Mutating a nanobody against an ankyrin repeat domain-containing protein

The target is an ankyrin repeat domain-containing protein from Gammaproteobacteria.

Target sequence: MKKDKVKVTEEVLSDEKIKRFLDYRPYDQSSVDHHILLTAYRGLNESDFEKFIGFFQAENLDISAANKNGKTLLELAQQHNASEAYVNILQQAGS

Starting nanobody, numbered sequentially: QVQLQESGGGLVQAGGSLRLSCAASGSIFSIFLTGWYRQAPGKQRELLASIFAGGTTSYADSVKDRFTISRDNAKNTVYLQINSLKPEDTAVYYCNSYARIGPGRSEQYWGQGTQVTVSS

Predicted complex (target, then binder):
């Protein structure tokens, strides 16, 4: 019998705390859209990230913003193991 | 190109208020994000408040009860109302805007800063 992996606890972030990710700023001249998006990708679970994308796009921020190497977050996420849910969110938002 | 000009700083007694202004000129329609920062001597520059093109505002926890960011699109000016001032609010206050320069690309611009000095 295969055991399900269930989180014992799951932090539920308020909309206000999720929106605080919009306040991240790069140190350098990097795209602010990409920096905000990458920081949220690293810091939010998948359900909170989906909410975040809604807030992000409502501010006319660019989900396709590239890093200094010309890579979008979607392109970076597609190369990571265990990122399928985030990839799906990014693909649906960018379509 | 975008140019930003801060004004409204000065010397004020503790408990007082000031309204800082950040007037934008140049390619102003490409601006999508404006923020107010401050930097005290020997400290890192800190973000205080932001306003996005969509109108959402946000604040650092340290100032959210005392500072208000707002925008007058007709004057291309972003304001920071700073109330209940304390000596520790003494700093140079800067505005910063991000503007689109192409698909997926942006560039940031800074004003010259305006000094706020709060006497005890």
């Amino acid at each position: 019998m295969k055991k399900d992996k269930v989180k014992v606890t799951e932090e539920v972030l308020s909309d206000e705390k999720i929106k605080r990710f919009l306040d991240y700023r790069p140190y350098d001249q990097s795209s602010v859209d990409h920096h905000i998006l990458l920081t949220a990708y690293r810091g939010l679970n998948e359900s909170d990230f989906e909410k975040f994308i809604g807030f992000f796009q409502a501010e006319n921020l660019d989900i396709s913003a590239a890093n200094k190497n010309g890579k979008t977050l979607l392109e970076l996420a597609q190369q990571h193991n265990a990122s399928e849910a985030y990839v799906n969110i990014l693909q649906q938002a960018g379509s | 190109q975008v140019q930003l000009q801060e004004s409204g700083g000065g010397l004020v007694q503790a408990g007082g208020s000031l309204r800082l202004s950040c007037a934008a000129s140049g390619s102003i329609f490409s601006i999508f994000l404006t923020g107010w920062y401050r930097q005290a001597p020997g400290k890192q520059r800190e973000l205080l408040a932001s306003i996005f093109a969509g109108g959402t505002t946000s604040y650092a926890d340290s100032v959210k009860d005392r500072f208000t960011i707002s925008r007058d699109n007709a004057k291309n000016t972003v304001y920071l109302q700073i109330n209940s001032l304390k000596p520790e609010d003494t700093a140079v206050y800067y505005c910063n805007s991000y503007a689109r320069i192409g698909p997926g690309r942006s560039e940031q611009y800074w004003g010259q800063g305006t000094q706020v000095t709060v006497s005890s």

All structures and binding outcomes here come from computation, not measurement.

Step 1. Q: With the starting nanobody as the incumbent, what does F32R in its CDR1 do? A: Predicted binding is greatly reduced, and the mutation is dropped. Binder F32 rests against target V32, D33 and L61, whereas the arginine variant has no reliable pose. This partly hydrophobic patch probably suits a ring better than a flexible, charged chain.

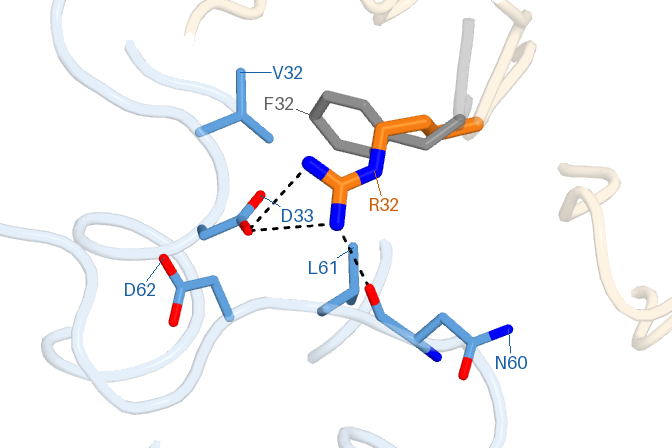
F32R near target V32, D33 and L61, with the old side chain gray, the new one orange and target residues blue. Only one of the repeated predictions is pictured each time, with dashes for its possible hydrogen bonds; the discussion ignores those that don't recur across predictions.

Step 2. Q: How does S106G in CDR3 fare? A: It is predicted to impair binding severely and is not kept. Binder S106 only grazes target S31, V32 and D33, yet the glycine variant cannot be placed with confidence. Added loop flexibility may be responsible.

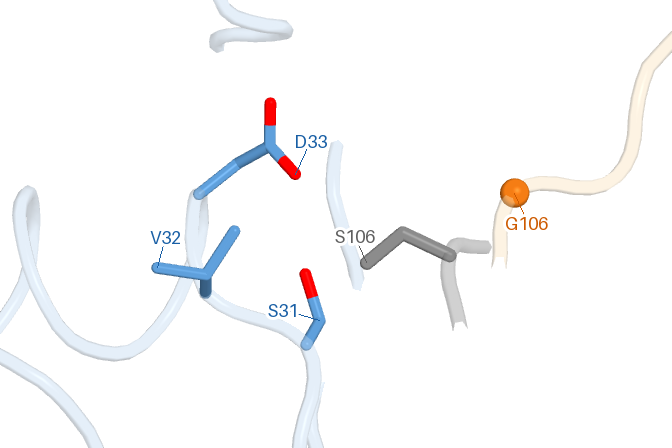
S106G, overlaid on the earlier design's pose, beside target S31, V32 and D33.

Step 3. Q: What follows from P103A in CDR3? A: Predicted binding is weaker, so proline stays. Its light touch on target D62 disappears, as does the hydrogen bond from the binder's G104 backbone to D62. The rigid proline may hold this stretch in position.

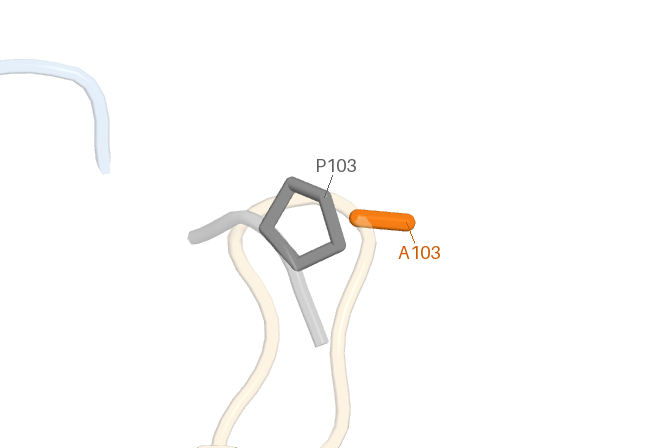
P103A, with no target residue close enough to draw.

Step 4. Q: What is the effect of Y98F in CDR3? A: It is computed to be highly unfavorable and is discarded. Binder Y98 lies against target V32. Phenylalanine keeps that contact and adds target R25, while the binder's T56 backbone gains a hydrogen bond to target E59. These contacts do not explain the cost of removing the hydroxyl.

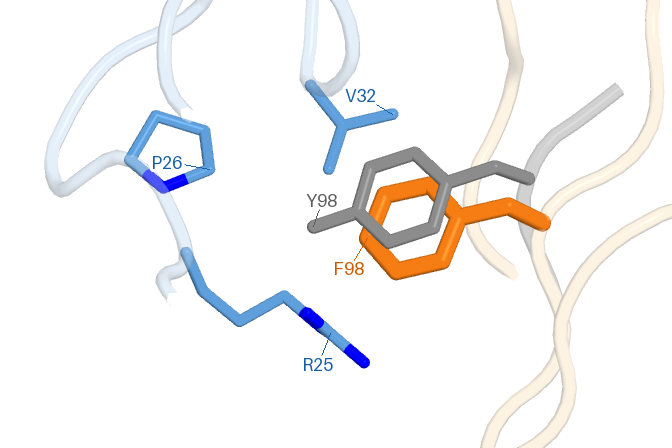
Y98F beside target R25, P26 and V32.

Step 5. Q: How does F32V in CDR1 compare with the incumbent? A: Predicted binding is reduced, and the incumbent stands. Phenylalanine sits against target V32, D33 and L61, but valine merely brushes the last two. It seems too small for the patch, although binder S106 gains a hydrogen bond to the target's V32 backbone.

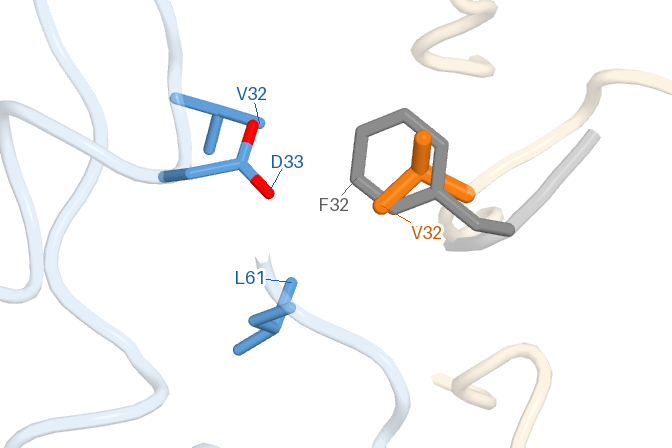
F32V beside target V32, D33 and L61.

Step 6. Q: What happens with R105G in CDR3? A: The mutation is predicted to impair binding and is set aside. Neither residue makes a lasting contact with the target, so the interface offers no direct explanation. A looser loop or the lost positive charge could contribute.

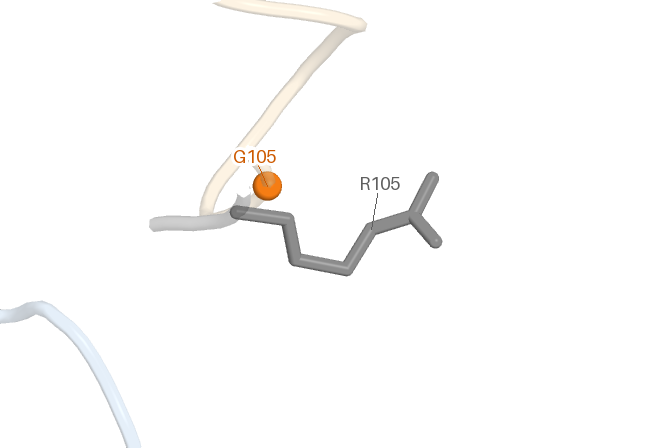
R105G, with no target residue within drawing range.

Step 7. Q: What does A53H in CDR2 do? A: It is computed to be unfavorable, so alanine remains. Neither side chain touches the target consistently, and the contacts leave the result unexplained.

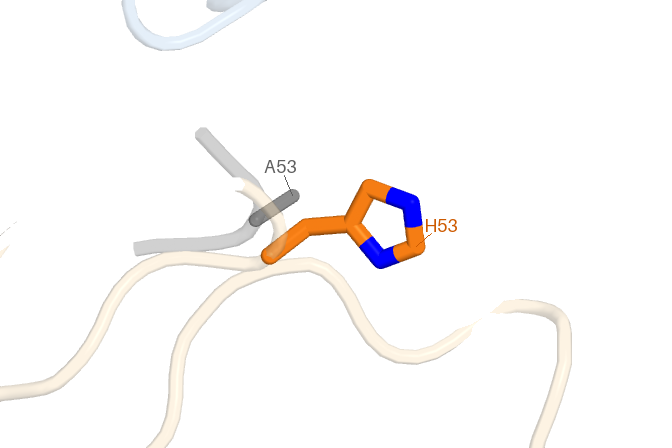
A53H, with no target residue near enough to show.

Step 8. Q: How does L33Q in CDR1 fare? A: Predicted binding is much weaker, and leucine stays. Binder L33 nestles against target R25 and V32, while the glutamine variant finds no dependable pose. A polar amide is probably a poor partner for valine and the hydrocarbon stem of arginine.

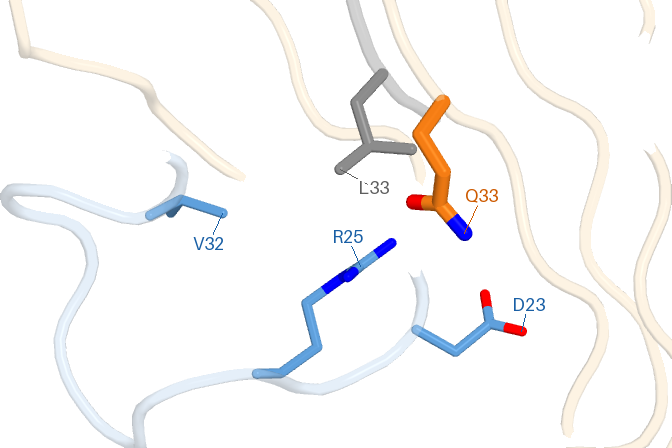
L33Q near target D23, R25 and V32.

Step 9. Q: What comes of T56D in CDR2? A: It is predicted to impair binding greatly and is rejected. Binder T56 both touches and hydrogen-bonds to target E59, but with aspartate the pose becomes uncertain. Replacing a hydrogen-bond donor with a carboxylate probably turns attraction into repulsion.

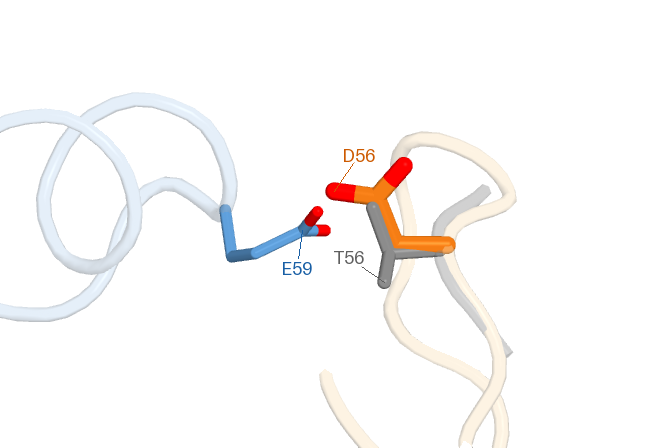
T56D, superimposed on the earlier design's pose, beside target E59.

Step 10. Q: What is the effect of S106Y in CDR3? A: Predicted binding is sharply reduced, so serine remains. Its glancing contacts with target S31, V32 and D33 give way to a complex that cannot be modelled reliably. Since glycine also fares badly, this position may need a small residue that still restrains the backbone.

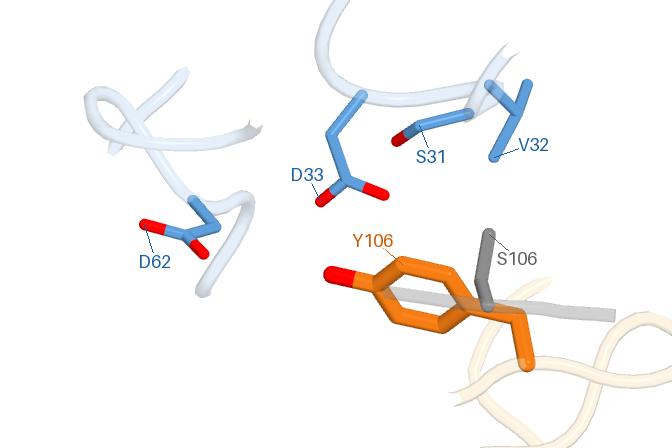
S106Y near target S31, V32, D33 and D62.

Step 11. Q: How does A53D in CDR2 compare with the incumbent? A: It is computed to be very unfavorable and is dropped. Alanine has no persistent target contact, whereas aspartate brings a negative charge close to target E59. Repulsion is the likely cause, as with T56D.

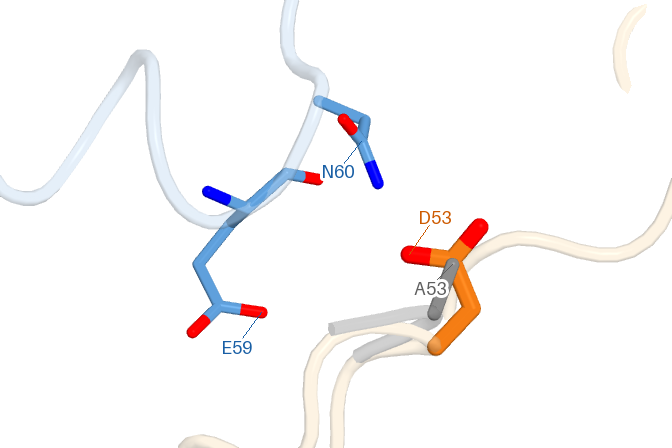
A53D beside target E59 and N60.

Step 12. Q: What happens with G54P in CDR2? A: Predicted binding is far weaker, and the incumbent holds. The binder's G54 backbone hydrogen-bonds to target E59, while the proline variant has no convincing pose. Proline lacks a backbone NH and restricts loop shape, either of which could break that bond.

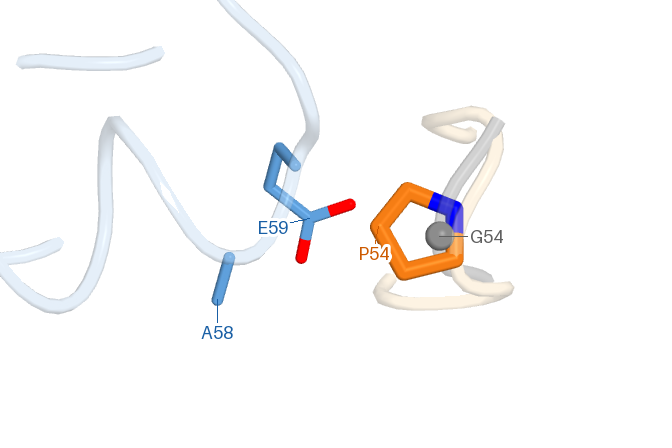
G54P, overlaid on the earlier design's pose, near target A58 and E59.

Step 13. Q: What does F32L in CDR1 do? A: It is predicted to impair binding and is not kept. Of the ring's partners, target V32, D33 and L61, leucine retains only L61. Binder L33 also loses target R25, though binder S106 gains a hydrogen bond to the target's V32 backbone. Hydrophobicity alone seems unable to replace the broad ring.

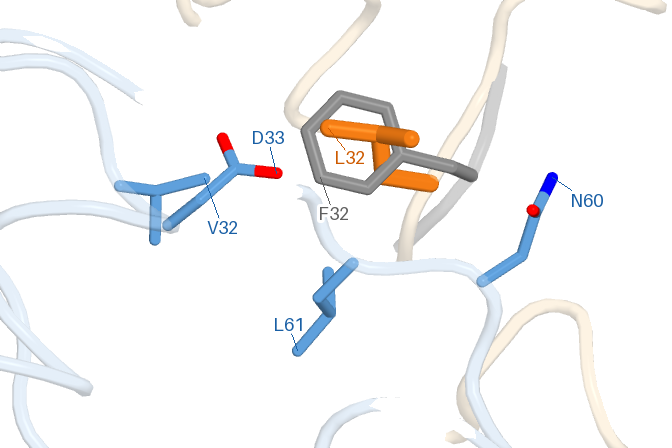
F32L near target V32, D33, N60 and L61.

Step 14. Q: What follows from G104K in CDR3? A: Predicted binding is essentially unchanged, so the incumbent keeps glycine. The backbone hydrogen bond to target D62 is exchanged for packing against target S64 and A65 and a backbone-to-backbone hydrogen bond with target A66. Gain and loss appear to cancel.

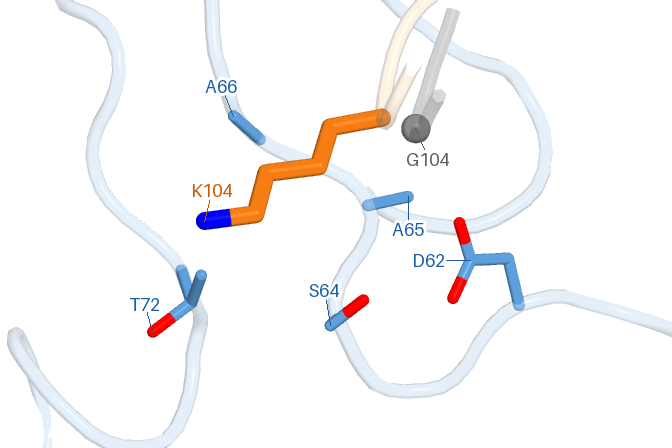
G104K near target D62, S64, A65 and A66.

Step 15. Q: How does L33D in CDR1 fare? A: It is computed to be strongly unfavorable and is discarded. Leucine lies against target R25 and V32, but aspartate yields no trustworthy pose despite the nearby positive charge. As with glutamine, lost nonpolar packing is the likely reason.

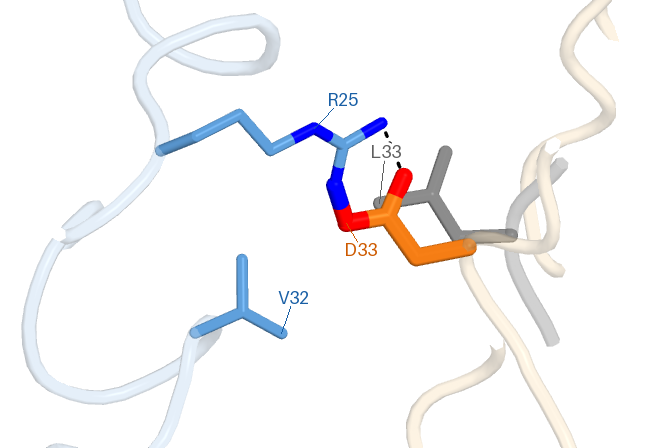
L33D beside target R25 and V32.

Step 16. Q: What comes of G54K in CDR2? A: Predicted binding is improved, and this variant becomes the incumbent. Lysine keeps the backbone hydrogen bond to target E59 and also leans against that residue. The binder's A53 and G55 backbones gain hydrogen bonds to E59, while binder R100 loses its bond to the target's N60 backbone. A long, positive side chain plausibly helps the loop settle around the glutamate.

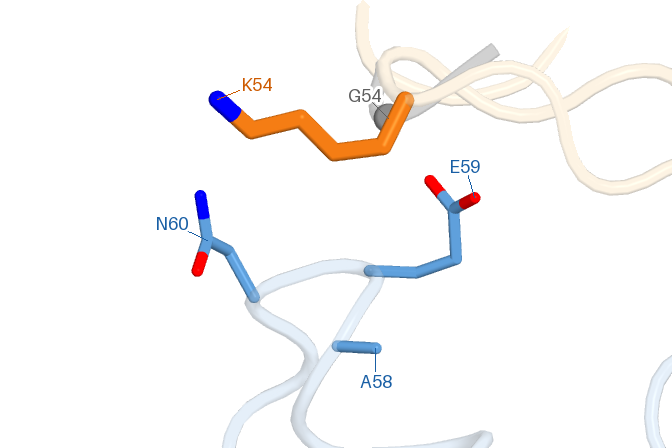
G54K near target A58, E59 and N60.

Step 17. Q: What is the effect of L33I in CDR1? A: It is predicted to improve binding and is carried forward with G54K. In the incumbent, binder L33 rests only on target R25, whereas isoleucine also reaches target V32. A better nonpolar fit seems to outweigh the loss of backbone hydrogen bonds from binder G55 to target E59 and binder G104 to target S31.

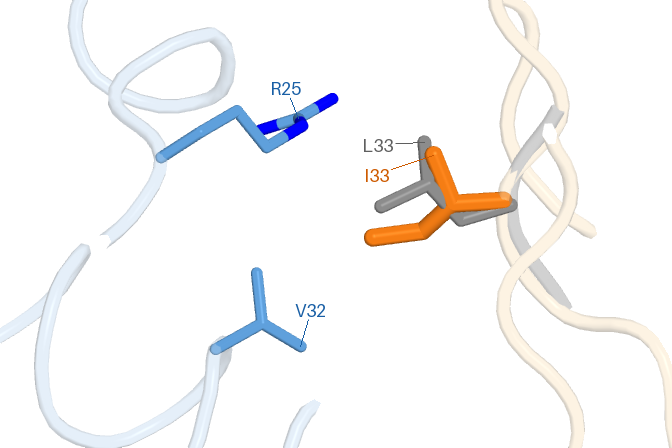
L33I beside target R25 and V32.

Step 18. Q: What happens with S58T in CDR2? A: Predicted binding is stronger, and the mutation joins the incumbent. Threonine preserves serine's hydrogen bond to target D23 and adds packing against it, probably through the extra methyl group. The binder's G55 backbone also regains its bond to target E59.

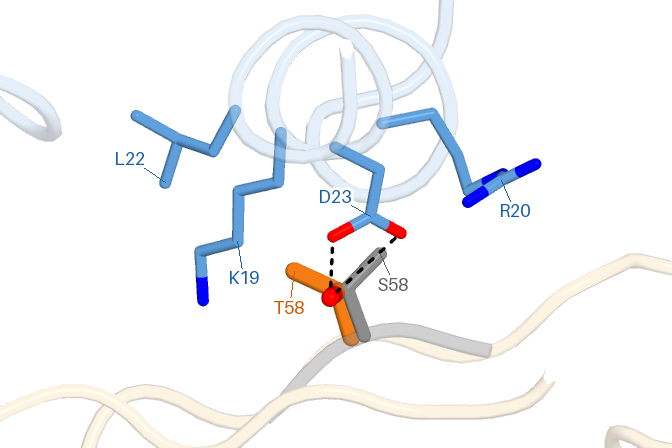
S58T near target K19, R20, L22 and D23.

The best design overall is L33I+G54K+S58T, with a confidently modelled interface and much stronger predicted binding than the starting nanobody.

Final sequence: QVQLQESGGGLVQAGGSLRLSCAASGSIFSIFITGWYRQAPGKQRELLASIFAKGTTTYADSVKDRFTISRDNAKNTVYLQINSLKPEDTAVYYCNSYARIGPGRSEQYWGQGTQVTVSS

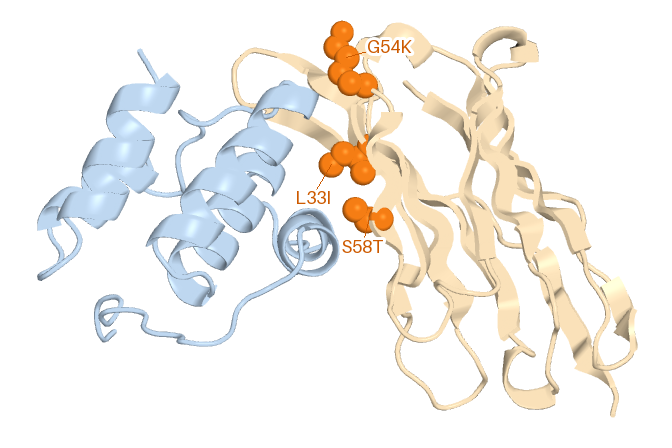
The whole final complex, with the target pale blue, the binder pale orange and the side chains changed by L33I+G54K+S58T as orange spheres.

Against this target, the predictions favor a CDR2 that surrounds target E59 with backbone hydrogen bonds from binder residues 53 to 56, supported by lysine at 54 and threonine at 56. Binder F52 supplies an aromatic ring against target L22, E59 and L61. Small hydroxyl side chains suit target D23, which bonds to binder S50 and T58.

Around target R25, V32 and L61, the predictions favor phenylalanine at binder position 32, nonpolar isoleucine at 33 and tyrosine at 98. Salt bridges from binder R100, D61 and K64 to target D33, K17 and E16, respectively, complete the modelled interface, although no step tests them.

In the binder, the predictions argue against acidic residues at 53 or 56, histidine at 53, proline at 54, polar residues at 33, and losing the ring at 32 or the hydroxyl at 98. They also favor keeping binder P103, R105 and S106, which may shape CDR3 even though they have little or no contact with the target.